Target, the bacterial transcriptional regulator PvuIIC: MTKEEEKQILVDFASRVKQRRESLDISQEKLAGIAGLHRTYIGSLERAEKIPSLITIVKITKALQINISDLIII

Starting antibody Fv: VH: QVQLVQSGAEVKKPGASVKVSCKASGYTFTNDVINWMRQAPGQGLEWMGWITVFVDEPKYADKFQGRVTFTLDTSISTAYMELSRLRSDDTAVYYCARLEIAAMALGYWGQGTLVTVSS VL: DVVMTQSPLSLPVTLGQPASISCRSSQSLVGSNGNALLHWYLQKPGQSPQLLIYKVSNRYSGVPDRFSGSGSGTDFTLKISRVEAEDVGVYYCMQDQQSHSTFGQGTKLEIK

Backbone model:
Amino acid sequence: MTKEEEKQILVDFASRVKQRRESLDISQEKLAGIAGLHRTYIGSLERAEKIPSLITIVKITKALQINISDLIII
Amino acid sequence: QVQLVQSGAEVKKPGASVKVSCKASGYTFTNDVINWMRQAPGQGLEWMGWITVFVDEPKYADKFQGRVTFTLDTSISTAYMELSRLRSDDTAVYYCARLEIAAMALGYWGQGTLVTVSS
Amino acid sequence: DVVMTQSPLSLPVTLGQPASISCRSSQSLVGSNGNALLHWYLQKPGQSPQLLIYKVSNRYSGVPDRFSGSGSGTDFTLKISRVEAEDVGVYYCMQDQQSHSTFGQGTKLEIK
């Protein structure tokens, strides 16, 4: 997998997180609080600056009340 | 149907601790955010904090920081609130409530637990 | 913490007449997409609080359409177009916009 392909995966994931979060009308800091993440983490994630761990992905999906398949499409 | 059932009324002496339980039923407890509130006799509602069930990480109002502890037992779908070093002005009805994330609002409330602190 | 101030604190109303309750926040409540996390609850006598209005203007499931919410920034209003006997109780506004949630002092609505 090229570095460009890896970056596109992160950009797509970040975009889906942002879309779902905005559909719930909550801030990045509020989502981070619900998910038990540092207050700046969602912002960094949505800018594709972070590669989330599997456990972090699970926390975010539970906080957004969606399935993991809604955020990761292969 | 969604229900939150709290433990029964308690009478405590000043300096003691109390632990109130909040048992969830009618849904899957894994994605909840449980809020705790109290209401002193004849007074308004006061937010004490919340705990995110799937992270087991509490957030406390400043007033209660250092005296309150929120815990969970997910095996029995139960949240707990423990308040230590009780004073007479801690006499109140204590409520748990479930946050509905789509609304970001407290849609389901427990029945309340009266805690009386008297010498 | 954000201070939520309700007025009036006591609201006697004649059956069938309108009622209006004000809620003011000490800080502006600006949410994603312009929706503030400002909610209204009713506590009927001897009952737990129940959700009426969420995110300023959205009626919760089962809430009659005579209840409406409005406002933005620091100023929010709950209106009841025609008060019924079942509307008696204490009304609370609550903000969940900031890191800590806060309630208003409550407005006791009663029938004259």

The site covered target R20 to G36, two helical stretches with their adjoining loops, plus K59, K62 and A63 on another helix and the nearby loop residue Q65. Numbering runs sequentially along each chain, not by an antibody scheme. All structures and changes in binding here were computed, not measured.

The first design swapped light-chain N to T at position 33 and S to V at position 99, and was predicted to bind the target better. In CDR-L1, T33 rested against target D25, giving up asparagine's hydrogen bonds to D25 and the E22 backbone. In CDR-L3, V99 reached target E29, where serine had made no lasting contact, and the neighboring light-chain Q98 backbone gained a hydrogen bond to target K30. Closer packing may have outweighed the lost bonds, though neither swap was tested alone. Both entered the parent sequence, the best design so far.

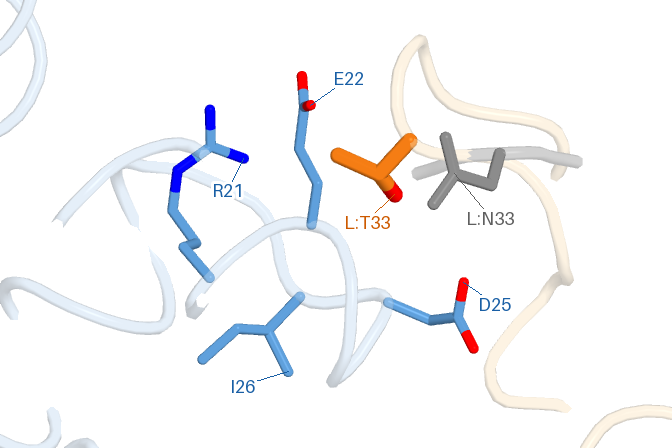
Light-chain N to T at position 33, with the old side chain gray, the new one orange, and target R21, E22, D25 and I26 blue. In every panel, a dashed line is a polar contact in that particular model; the text follows the consensus of the predictions, so the two can differ.

With heavy-chain F to H at position 54 and light-chain D to E at position 96, predicted affinity was roughly preserved. In CDR-H2, phenylalanine had lain against target K59, K62 and A63; histidine kept the latter two and hydrogen-bonded to the K59 backbone. In CDR-L3, glutamate retained aspartate's salt bridge to target K30. Keeping a flat ring and a negative charge apparently sufficed, even though heavy-chain N31 lost its hydrogen bond to target K62. The parent sequence stayed unchanged.

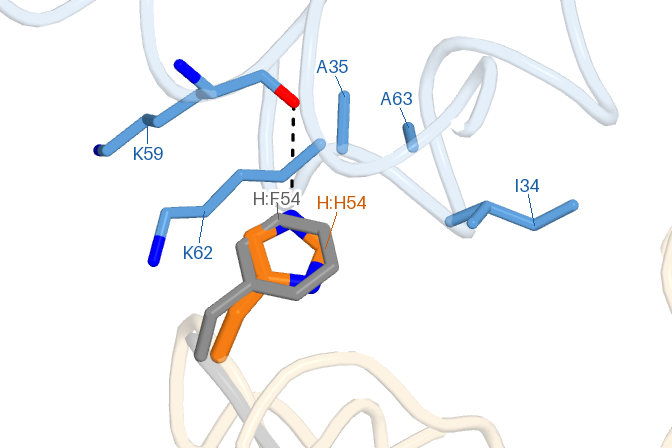
Heavy-chain F to H at position 54, beside target K59, K62 and A63.

Heavy-chain E to D at position 57 with light-chain N to K at position 35 moved predicted binding up. The shorter acid in CDR-H2 settled against target G36, which glutamate had only grazed. The CDR-L1 lysine touched target D25 less than asparagine had, while light-chain K55 regained a hydrogen bond to the target L24 backbone. Extra positive charge near D25 may have helped, but the two effects could not be separated. Both swaps were carried forward.

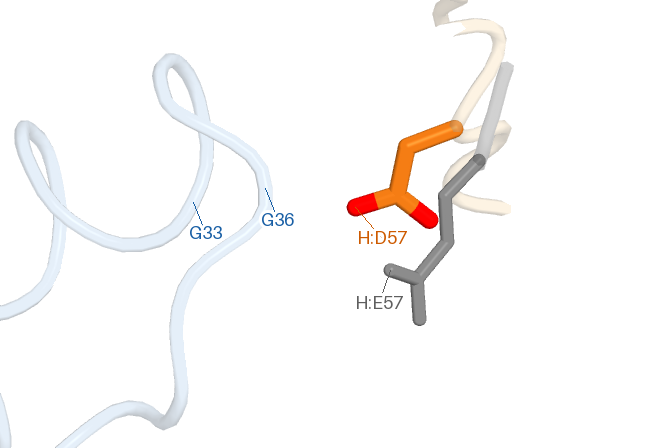
Heavy-chain E to D at position 57, near target G33 and G36.

The short version for heavy-chain I to Q at position 101 plus light-chain V to E at position 99: much worse predicted binding. In CDR-H3, glutamine hydrogen-bonded to target Q65 but lost isoleucine's hydrophobic contact with L24. Light-chain E99 only brushed target E29, where valine had packed, and light-chain Q98 lost its bond to target K30. Lost nonpolar contact and repulsion between the glutamates were both plausible causes. Neither swap was kept.

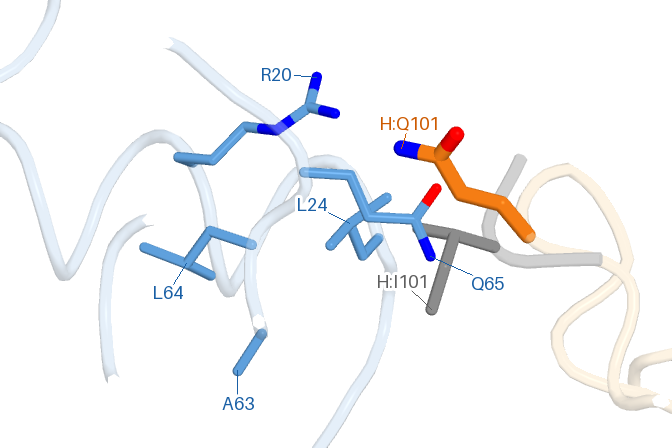
Heavy-chain I to Q at position 101, with target L24 and Q65.

Heavy-chain D to N at position 57, on its own, was expected to keep about the affinity of the parent sequence. Both side chains sat against target G36, suggesting that the charge mattered little here. Aspartate stayed.

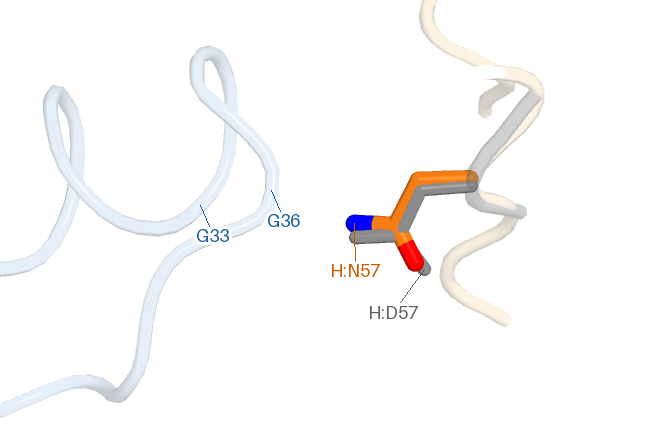
Heavy-chain D to N at position 57, alongside target G33 and G36.

The design with heavy-chain K to Y at position 59 and light-chain V to Q at position 99 was modelled to bind worse. The CDR-H2 lysine had leaned on target G33, whereas tyrosine found no stable partner. Glutamine still met target E29, as valine had. That made the lost G33 contact a reasonable suspect, without ruling out the glutamine, and both swaps were dropped.

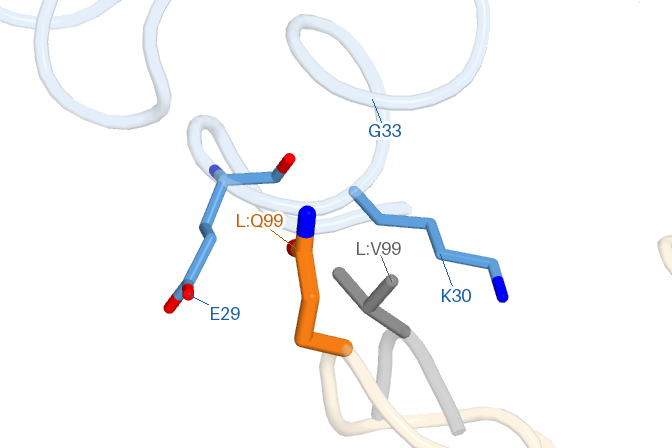
Light-chain V to Q at position 99, near target E29, K30 and G33.

Where heavy-chain F to Y at position 54 and D to L at position 57 were made, computed affinity fell sharply. Leucine kept the contact with target G36, but the tyrosine ring lay on target V58 and K62, leaving K59 and A63. Hydrogen bonds from heavy-chain T52 to the target I34 backbone and from heavy-chain N31 to target K62 disappeared. Accommodating the added hydroxyl may have displaced CDR-H2, although leucine could have contributed. The parent sequence stood.

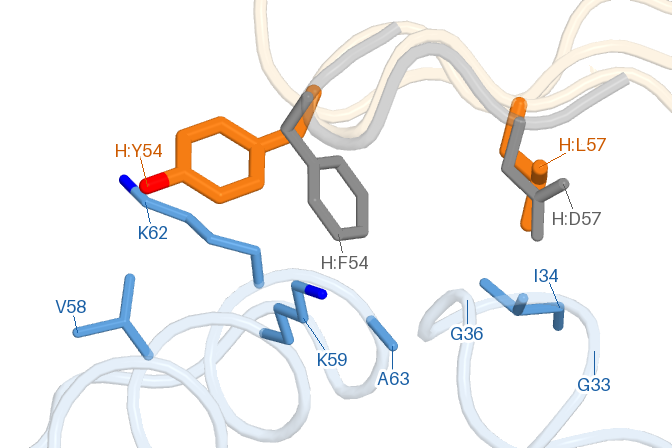
Heavy-chain F to Y at position 54 and D to L at position 57, with target G36, V58, K59, K62 and A63.

Light-chain D to Y at position 96 with V to Y at position 99 sent predicted binding down. Y96 lay against target K30 but could not replace aspartate's salt bridge. Y99 kept the target E29 contact and reached R39, and CDR-L3 gained hydrogen bonds to target D25, S27 and K30. These additions seemingly did not make up for the missing charge pair, and the design was set aside.

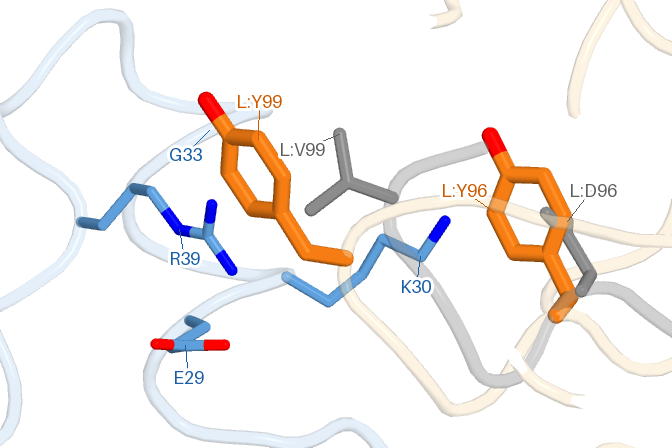
Light-chain D to Y at position 96 and V to Y at position 99, with target E29, K30 and R39.

For heavy-chain W to G at position 50, the prediction was far worse binding. This CDR-H2 tryptophan had covered target G33, and its replacement made no persistent contact. A glycine in a target helix leaves a flat patch that suits a broad ring, so removing the indole probably left a gap and may also have loosened the antibody's own structure. Tryptophan was retained.

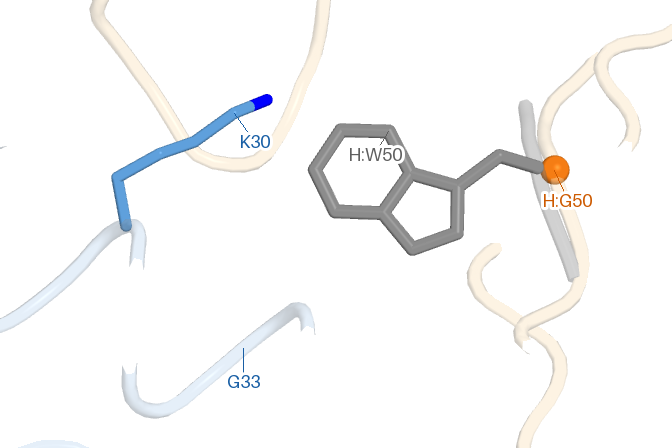
Heavy-chain W to G at position 50, beside target K30 and G33.

The design carrying heavy-chain V to F at position 55 and D to N at position 57 was expected to lose a great deal of affinity. In CDR-H2, phenylalanine added target I34 and A35 to valine's contact with K59, while asparagine only skimmed G33 and G36. Heavy-chain T52 and light-chain Q98 lost their hydrogen bonds to the target. Since the asparagine had been neutral alone, crowding by phenylalanine was the likelier cause. Neither swap advanced.

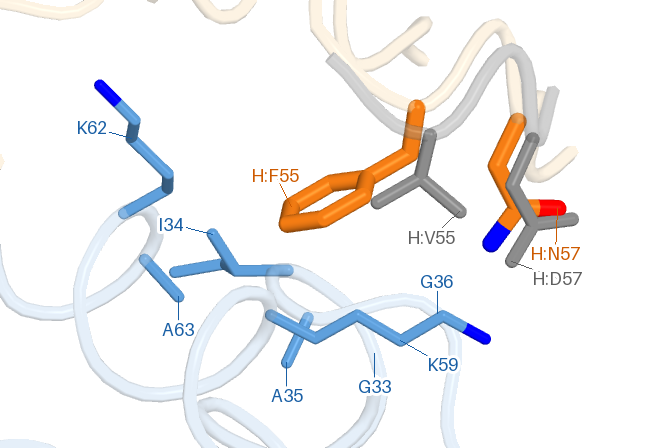
Heavy-chain V to F at position 55 and D to N at position 57, with target I34, A35, G36 and K59.

The variant with heavy-chain A to P at position 102 was predicted to bind better. Alanine had made no consistent contact, and proline only grazed target L24. Elsewhere, heavy-chain N31 gained packing against target Q65, and light-chain L37 eased off target D25. These small shifts did not clearly explain the gain; proline may have stiffened CDR-H3 in a suitable shape. It joined the parent sequence.

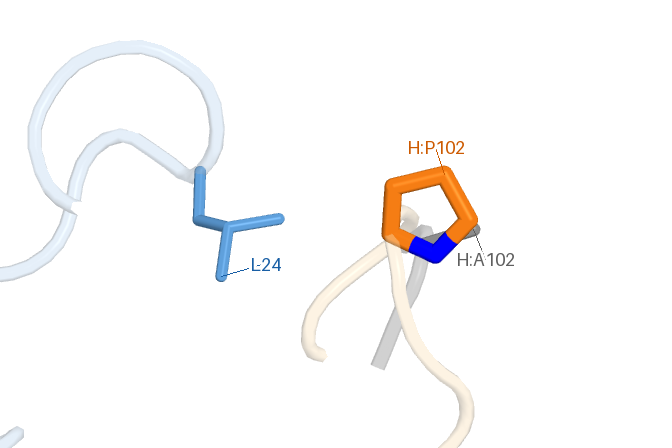
Heavy-chain A to P at position 102, near target L24.

With heavy-chain F to Q at position 54 and light-chain S to D at position 32, modelled affinity slipped. The CDR-L1 aspartate formed a salt bridge with target R21, which serine had scarcely reached. Glutamine, however, held only target K62, giving up the ring's contacts with K59 and A63. The lost packing may have cost more than the bridge returned, and the pair was discarded.

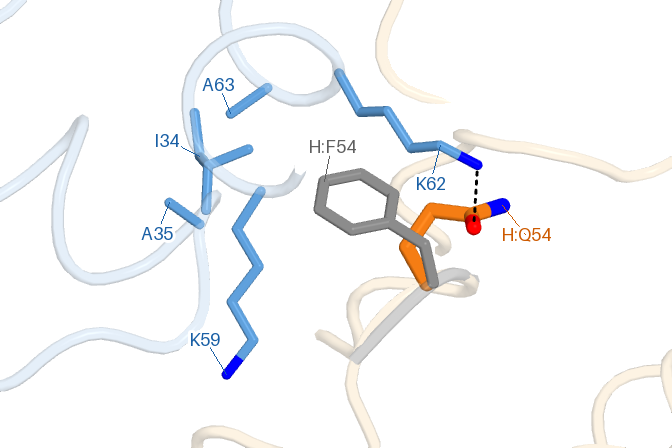
Heavy-chain F to Q at position 54, facing target K59, K62 and A63.

Heavy-chain F to I at position 54 with light-chain L to E at position 37 took predicted binding far below that of the parent sequence. Isoleucine kept the ring's partners and added target I34, but heavy-chain N31 lost hydrogen bonds to target K62 and Q65. In CDR-L1, glutamate touched the target only lightly, like leucine, yet placed a negative charge near target D25. Repulsion there or a poor fit of the branched isoleucine could have been responsible. Neither was adopted.

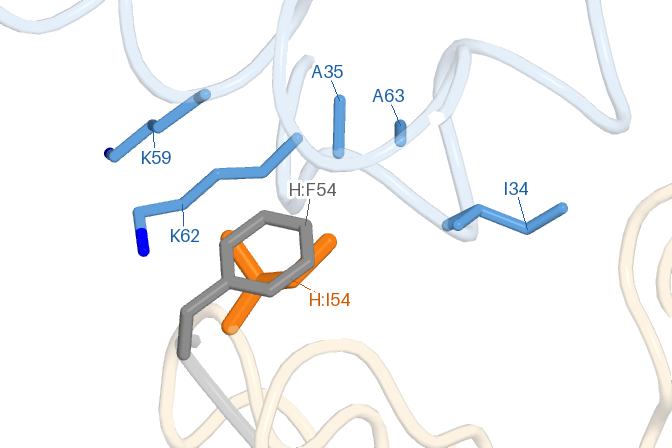
Heavy-chain F to I at position 54, with target I34, K59, K62 and A63.

The short version for heavy-chain D to T at position 57 plus I to L at position 101: likely no change in predicted binding. Threonine gave up a faint contact with target G36, and leucine met target L24 and Q65 just as isoleucine had. Either aliphatic side chain seemed to suit that patch. The parent sequence remained as it was.

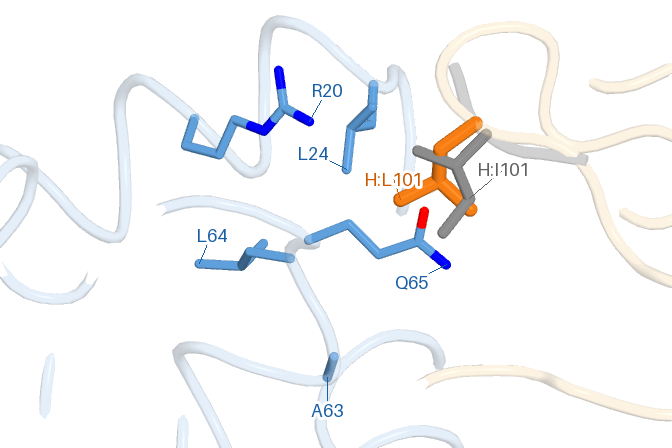
Heavy-chain I to L at position 101, beside target L24 and Q65.

Heavy-chain V to F at position 55, now alone, was predicted to lose much of the parent sequence's affinity. Valine had fitted against target A35, G36 and K59; phenylalanine traded G36 for K62, and heavy-chain T52 again lost its bond to the target I34 backbone. This isolated the swap and suggested that the ring was too bulky for the loop to seat properly. Valine stayed.

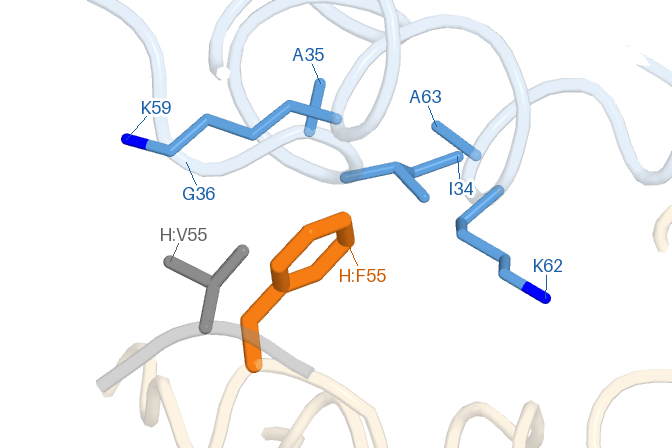
Heavy-chain V to F at position 55, with target I34, A35, G36, K59 and K62.

The best design overall: VH: QVQLVQSGAEVKKPGASVKVSCKASGYTFTNDVINWMRQAPGQGLEWMGWITVFVDDPKYADKFQGRVTFTLDTSISTAYMELSRLRSDDTAVYYCARLEIPAMALGYWGQGTLVTVSS VL: DVVMTQSPLSLPVTLGQPASISCRSSQSLVGSTGKALLHWYLQKPGQSPQLLIYKVSNRYSGVPDRFSGSGSGTDFTLKISRVEAEDVGVYYCMQDQQVHSTFGQGTKLEIK

It combined light-chain N to T at position 33, N to K at position 35 and S to V at position 99 with heavy-chain E to D at position 57 and A to P at position 102. It was predicted to bind far better than the start, with a confidently modelled interface.

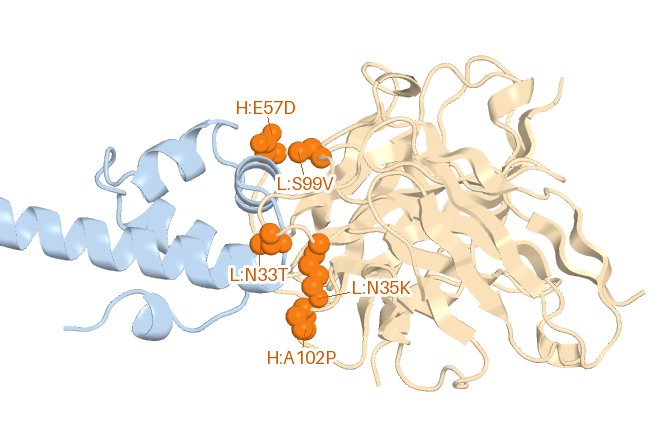
The whole final complex, with the target pale blue, the binder pale orange and the side chains that differ from the start as orange spheres.

Overall, the predictions favored a closely fitted heavy-chain CDR-H2: tryptophan at 50 over target G33, threonine at 52 bonded to the target I34 backbone, a phenylalanine-sized ring at 54 on target K59, K62 and A63, and a compact valine at 55. Heavy-chain position 57 tolerated several short polar residues. In CDR-H3, they favored an aliphatic side chain at 101 against target L24, followed by proline at 102.

On the light chain, they favored an acid at 96 for target K30, threonine at 33 and lysines at 35 and 55 around target D25, and valine at 99, though none of these was tested alone. The clearest things to avoid were removing the ring at heavy-chain 50 and adding one at heavy-chain 55. Paired swaps also cautioned against tyrosine, glutamine or isoleucine at heavy-chain 54, and against acids facing target D25 or E29.